Nanobody design against a RelE/ParE family toxin

A surface that mixes greasy and charged side chains asks a binder to cover exposed hydrocarbon without burying a charge that has no partner. The site here is such a surface: a largely helical face of a type II toxin-antitoxin system RelE/ParE family toxin from Cyanobacteriota, where isoleucines and leucines lie beside acidic residues. Every structure and binding change below is computed, reflecting how a prediction model judges each variant's interface, and nothing is measured.

Target sequence: MPKLNKRAVVIQDLIDIATYISQDNLDAGDRFLYAVEATFQQIAKLPGIGRFSGFTHPRLTQVRQFPVKGFKNYLIYYQVQEDIIDIMHVFQGSQNIPTILQQELKEEDQE

Starting nanobody: EVQLVESGGGLVQAGGSLRLSCVASGITLSNRINAWYRQPPGNERDWVATIFLEWTVYADSVKGRFTVSRDNAKNTLYLQMNSLEPEDTATYYCWDRRNNIWGQGTLVTVSS

In silico complex, binder last:
């Protein structure tokens, strides 16, 4: 059974999105957080469910994306590495995702 | 009303341990994002740790030494602090994301 690894930055992604949604409706923010957890479990059961994102950077070619259940504008970005599912981000689909991920790779290399 | 009340702070020697508690009333902590922050004397409030369901995330400065947990039956958030250092001296606050509320804080002083 593959293990779900959630990068630390994902908690901040969830805080930001849930807080934004909650400005309109507190219950909707709660439903988003539950939907994210349910979607993580769905990915854990079937790691290939998300489509490949199509990123061209050599270290991002295996990144997949899958929408949060019931919140289809929000995508979970992840990759499968042996028996580990690496949850990298949760982003709104309109964001400049390849640029953000490439910048993070550069920052990691410079550490 | 909705309230968070921290307790468990005090004076402790370097290398020691403390457990902080944050009791919630008027809200339920289970299945929500809650966090601990701290404000060192004369400084800005810094993030310490966050819990969401069973997922915990820590600031690099406390990783391996601090553990956040939540007791749903007691509606209480905890911060177990081990191997305390003088730079851990701060007022510690708990935070509830959903309602955007803070407790009053509990002072932790770590002497060398």
């Amino acid at each position: 059974m593959p293990k779900l690894n959630k990068r630390a930055v994902v908690i901040q992604d969830l805080i930001d999105i849930a807080t934004y949604i909650s400005q309109d409706n507190l219950d909707a923010g709660d439903r988003f957080l539950y939907a994210v957890e349910a979607t993580f479990q769905q990915i854990a059961k079937l790691p290939g469910i998300g489509r490949f994102s199509g990123f061209t950077h050599p270290r991002l070619t295996q990144v997949r994306q899958f929408p949060v259940k019931g919140f289809k504008n929000y995508l979970i970005y992840y990759q499968v590495q042996e028996d580990i599912i690496d949850i990298m981000h949760v982003f709104q689909g309109s964001q400049n995702i390849p640029t953000i991920l490439q910048q993070e790779l550069k920052e990691e290399d410079q550490e | 009303e909705v309230q968070l009340v921290e307790s468990g702070g005090g004076l402790v020697q370097a290398g020691g341990s403390l457990r902080l508690s944050c009791v919630a009333s008027g809200i339920t902590l289970s299945n929500r994002i809650n966090a601990w922050y701290r404000q060192p004397p004369g400084n800005e409030r810094d993030w310490v740790a966050t819990i969401f369901l069973e997922w915990t995330v820590y600031a690099d400065s406390v990783k391996g030494r601090f553990t956040v947990s939540r007791d749903n039956a007691k509606n209480t958030l905890y911060l177990q602090m081990n191997s305390l250092e003088p730079e851990d001296t701060a007022t510690y606050y708990c935070w509830d994301r959903r309602n955007n509320i803070w407790g009053q804080g509990t002072l932790v002083t770590v002497s060398s």

Numbering runs sequentially along each chain and follows no antibody scheme. Each trial alters the template, meaning the best design so far, and is compared with it.

The first trial, R98E, gives a large predicted loss. In the template, this CDR3 arginine lies against the target's L26 and D30 and forms salt bridges with D27 and D30. Glutamate puts a negative charge beside those aspartates, which probably turns attraction into repulsion. The variant has no reliable docked structure, so its own contacts are unknown.

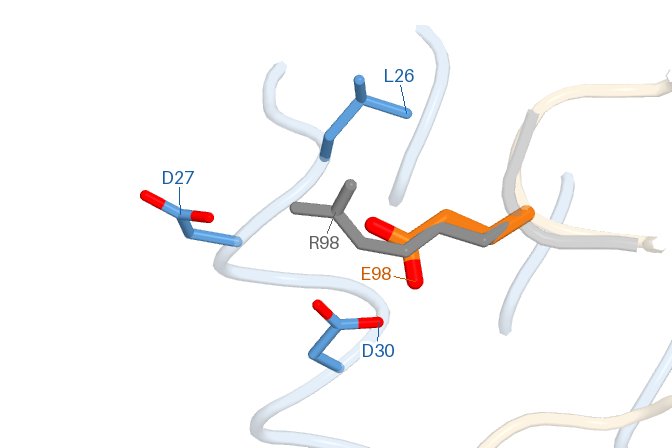
R98E laid onto the template's pose near target L26, D27 and D30, with the old side chain gray, the new one orange and target residues blue. Only one of the repeated predictions is pictured each time, with dashes for its possible hydrogen bonds; the text goes by what most predictions agree on, which may be fewer bonds.

With R98W, predicted affinity is much lower. Tryptophan offers a broad surface that might cover target L26, but it has no charge to pair with the aspartates, and the complex is no longer modelled with confidence.

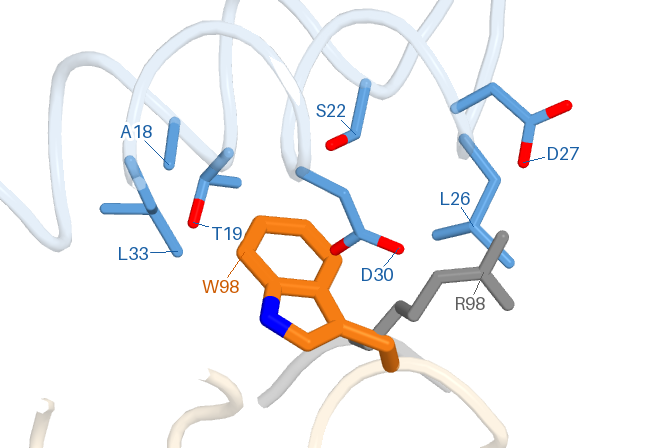
R98W among target residues including S22, L26, D27 and D30.

R98I is computed to be strongly unfavorable. Isoleucine is compact and hydrophobic, with neither the reach nor the charge that lets arginine meet target D27 and D30. The nanobody's placement becomes uncertain.

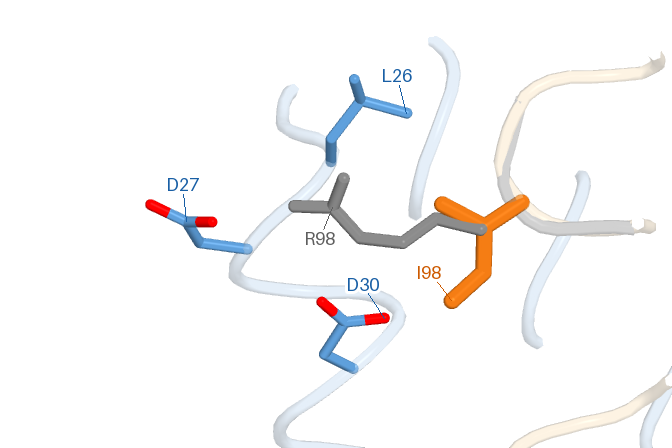
R98I laid onto the template's pose beside target L26, D27 and D30.

E54D yields a predicted gain and becomes the template. The change shortens an acidic CDR2 side chain by one methylene. Neither version touches the target consistently, so contacts do not explain the result. An effect on the loop is possible, since the neighboring binder residues L53 and W55 both sit at the interface.

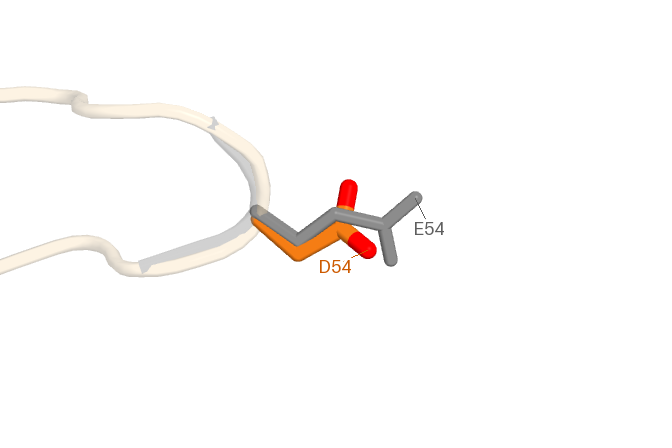
E54D, with no target residue close enough to be drawn.

The variant I33P + W55Y + V57G + R98F is expected to be a far weaker binder. In the template, binder I33 in CDR1 meets target I15 and L33. In CDR2, W55 covers target K6, V10, I11 and L14, while V57 rests on A8 and I11. The changes shrink that hydrophobic cover, constrain the CDR1 backbone with proline and remove the salt bridges of binder R98. No dependable pose emerges, and the loss cannot be assigned to one change.

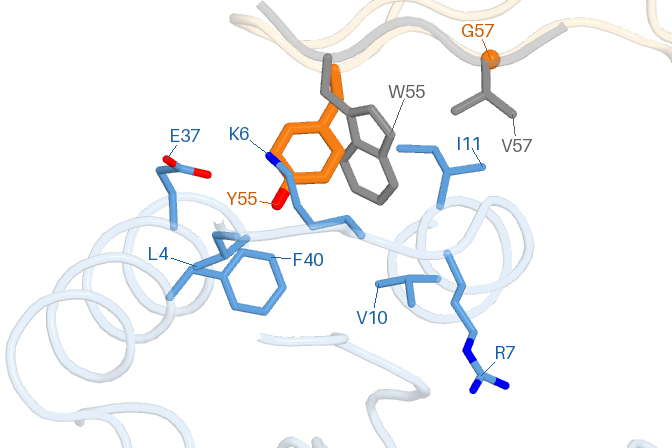
W55Y and V57G laid onto the template's pose near target K6, R7, V10 and I11.

W55F is predicted to be highly deleterious, and the docking becomes unreliable. Phenylalanine is still aromatic, but its single ring probably cannot span the target patch from K6 to L14 as tryptophan's fused rings do. It also lacks the indole NH.

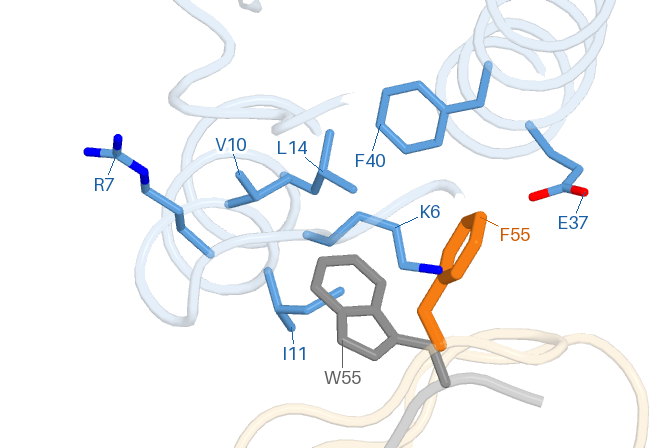
W55F beside target residues including K6, V10, I11 and L14.

N99Y is predicted to be about neutral and is not carried forward. The CDR3 asparagine has no lasting contact with the target, whereas tyrosine reaches target L26. There is evidently room for a ring here in the model, but the added contact brings no clear benefit.

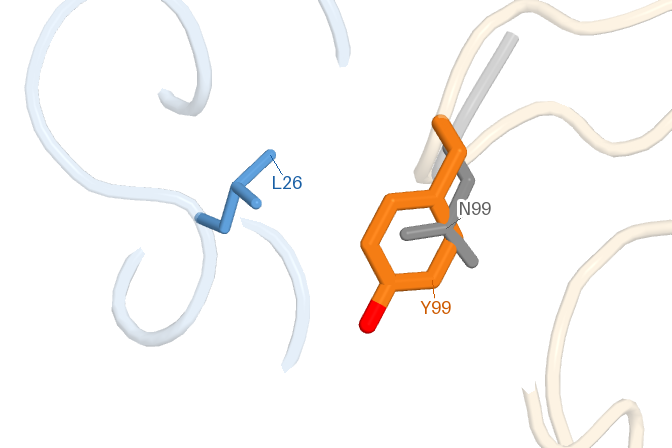
N99Y next to target L26.

For W55M, the result is a large predicted loss, with no trustworthy pose. Methionine is hydrophobic and flexible, but offers no flat face to lay across target V10, I11 and L14. Together with W55F, this suggests that the position depends on tryptophan's size and shape as well as its greasiness.

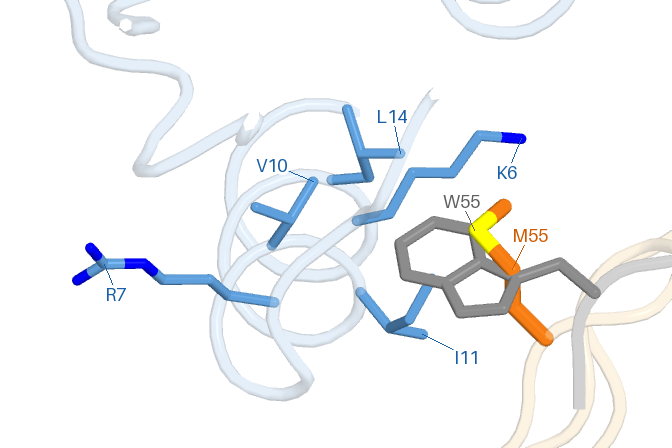
W55M near target K6, R7, V10, I11 and L14.

F52M + W55E + W95F + R98F is computed to be very unfavorable. The template's F52, in CDR2, rests on target I11, L14 and L33, and its W95, in CDR3, covers I15. This variant trims both, puts a carboxylate where binder W55 meets a mostly nonpolar patch, and removes the charge of binder R98. Any of these could contribute, and the modelled complex is too uncertain to tell them apart.

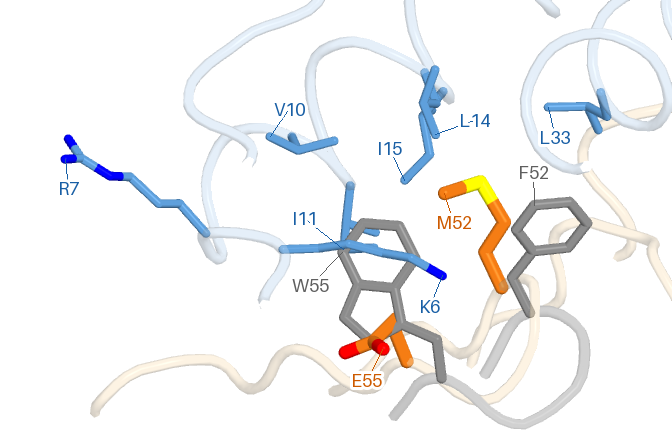
F52M and W55E near target residues including K6, I11, L14 and L33.

R98N leaves predicted affinity far lower. Asparagine can donate hydrogen bonds, but it is short and neutral, so it cannot reproduce the salt bridges to target D27 and D30. Polarity alone does not appear to hold the nanobody in a defined position.

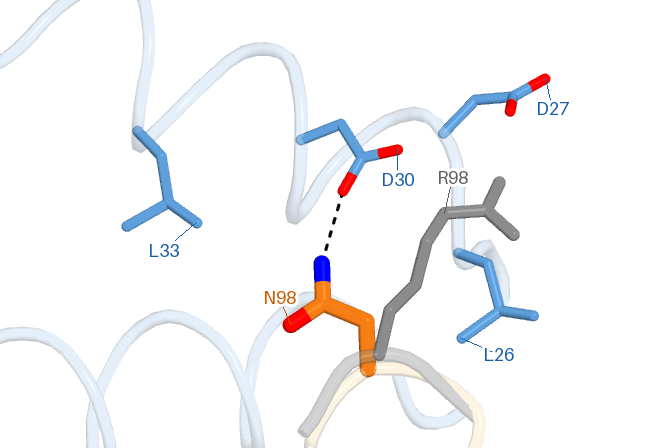
R98N beside target L26, D27, D30 and L33.

R98Y is predicted to be strongly deleterious and gives no convincing complex. Tyrosine combines a ring that might suit target L26 with a hydroxyl that might reach an aspartate. Like every other replacement tried here, however, it lacks a positive charge, which points to charge pairing as a central role of binder R98.

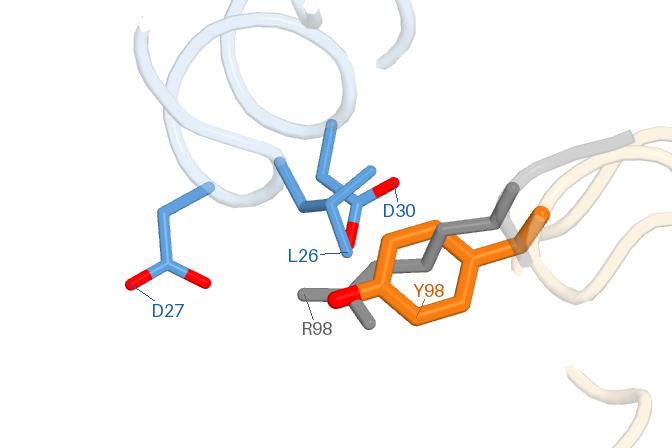
R98Y beside target L26, D27 and D30.

With R32Y, predicted affinity is essentially unchanged, and the template keeps its arginine. That CDR1 residue only grazes target D30, while tyrosine lies against D30, L33 and Y34. The extra packing may just offset the loss of a positive charge near an acidic surface.

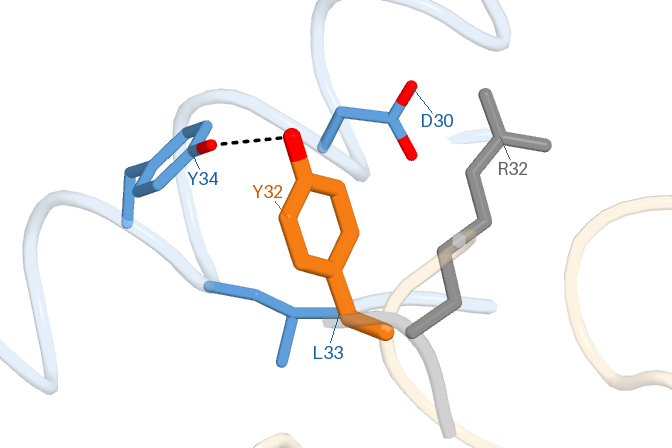
R32Y against target D30, L33 and Y34.

W95M is expected to make a much weaker binder. The template's tryptophan sits against target I15, and with methionine the binding arrangement is no longer well defined. The large, rigid ring probably fills space that a slender chain cannot, and it may also brace the base of CDR3.

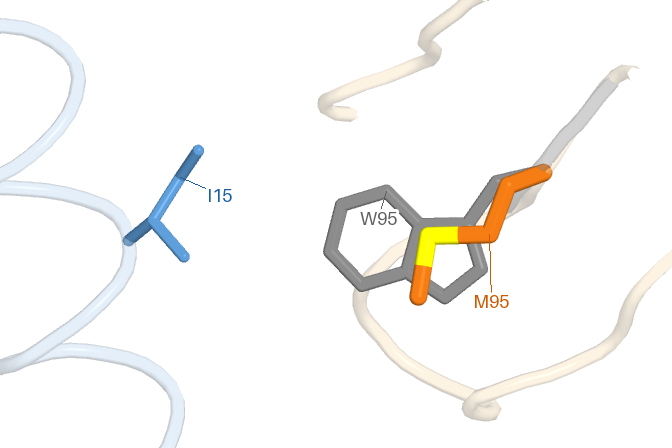
W95M laid onto the template's pose beside target I15.

I33L is computed to be favorable and joins E54D in the template. Leucine meets the same target residues as isoleucine, I15 and L33, but the contacts around it shift. Binder N31 gains a backbone hydrogen bond to target Y34, and binder F52 leaves I11 and picks up Y34. Binder R97 loses its contact with target I15 and gains a hydrogen bond to the backbone of A18. Moving the side chain's branch one carbon outward seems to let the loops settle better against the helices.

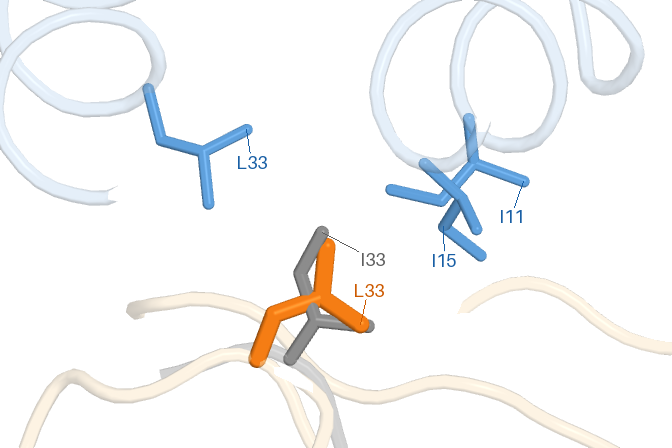
I33L near target I11, I15 and L33.

F52I produces a large predicted loss. In the current template, the phenylalanine lies against target L33 and Y34. Isoleucine is hydrophobic too, but shorter and branched near the backbone, so it probably cannot fill the same space. The nanobody is no longer placed reliably.

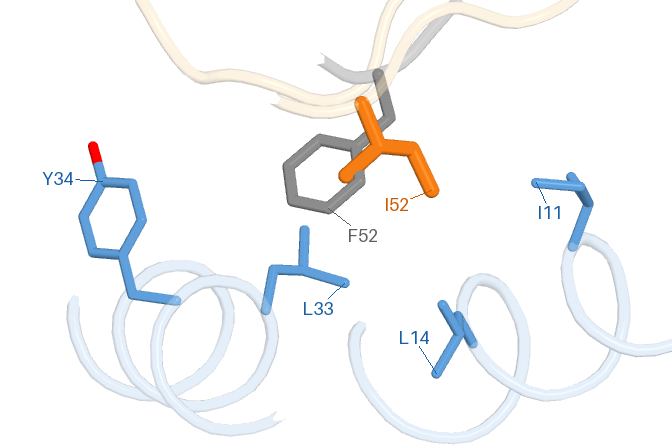
F52I near target I11, L14, L33 and Y34.

N31G + N34T + R97Q + N99F is predicted to be beneficial, and the whole set enters the template. In CDR1, G31 keeps the hydrogen bond to target Y34, which uses the backbone and needs no side chain. Binder residue 34 makes no regular target contact as either asparagine or threonine.

In CDR3, Q97 gives up the arginine's salt bridge to target D30 and its packing on L33. It keeps the contact and backbone hydrogen bond with A18 and the hydrogen bond to S22, and adds one to T19, so its neutral amide seems well matched to these hydroxyl side chains. Binder F99 rests on target L26, which the asparagine only brushed. No change can be credited alone, and the similar contact made by N99Y brought no clear predicted gain.

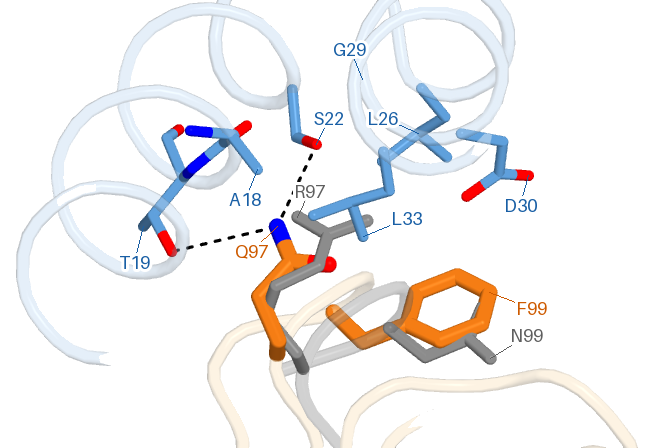
R97Q and N99F among target residues including A18, T19, S22, L26 and D30.

With L33P + W55Y + W95E + N100F, predicted affinity falls sharply and the pose becomes uncertain. Binder L33 and W95 both cover target I15 in the template, and they give way to a rigid proline and a charged glutamate. Tyrosine shrinks the ring at binder position 55, which by now reaches target F40 as well as K6, V10, I11 and L14. Binder N100 in CDR3 has only a glancing contact with target T19. Lost hydrophobic cover is a plausible cause, though the individual effects cannot be separated.

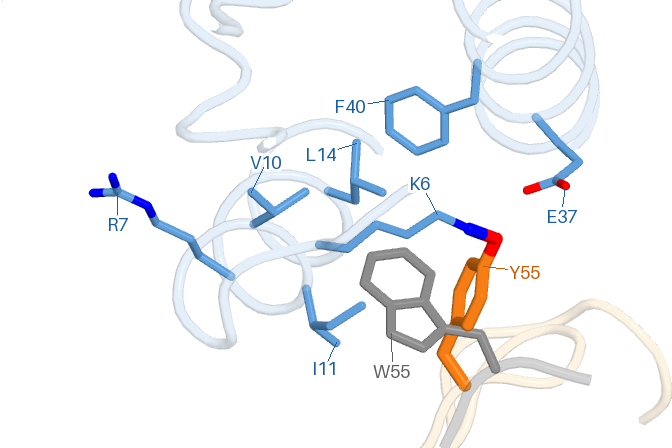
W55Y near target residues including K6, V10, I11, L14 and F40.

The best design overall carries N31G + I33L + N34T + E54D + R97Q + N99F. Its interface is modelled with confidence, and it is expected to be a much stronger binder than the starting nanobody.

Final nanobody: EVQLVESGGGLVQAGGSLRLSCVASGITLSGRLTAWYRQPPGNERDWVATIFLDWTVYADSVKGRFTVSRDNAKNTLYLQMNSLEPEDTATYYCWDQRFNIWGQGTLVTVSS

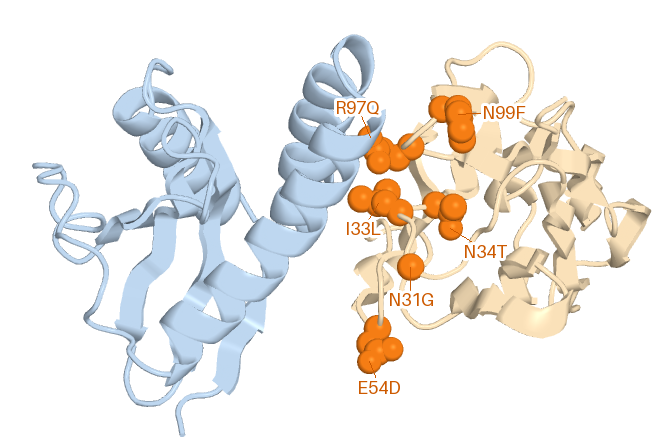
The whole final complex, with the target pale blue, the binder pale orange and the side chains that differ from the start as orange spheres.

The predictions favor a binder that pairs closely fitted hydrophobic side chains with one well-placed positive charge. On the hydrophobic side, that means tryptophan at binder position 55 over target V10, I11 and L14, tryptophan at 95 over I15, and phenylalanine at 52 against target L33. Leucine is preferred to isoleucine at binder position 33. Binder W47 in the framework, together with T50 and V57, completes the cover of target I11, and L53 meets Y34 and E37, although none of these is tested alone.

At the acidic patch, the predictions favor arginine at binder position 98, paired with target D27 and D30. Binder position 97 can carry a neutral hydrogen-bonding side chain toward target A18, T19 and S22, at least with its accompanying changes. Aspartate is preferred to glutamate at binder position 54, for reasons the contacts leave open. Aromatic rings at binder positions 32 and 99 are tolerated but show no clear predicted benefit on their own. The changes to avoid are smaller side chains at binder positions 52, 55 and 95, even hydrophobic ones, and any neutral or acidic replacement for R98.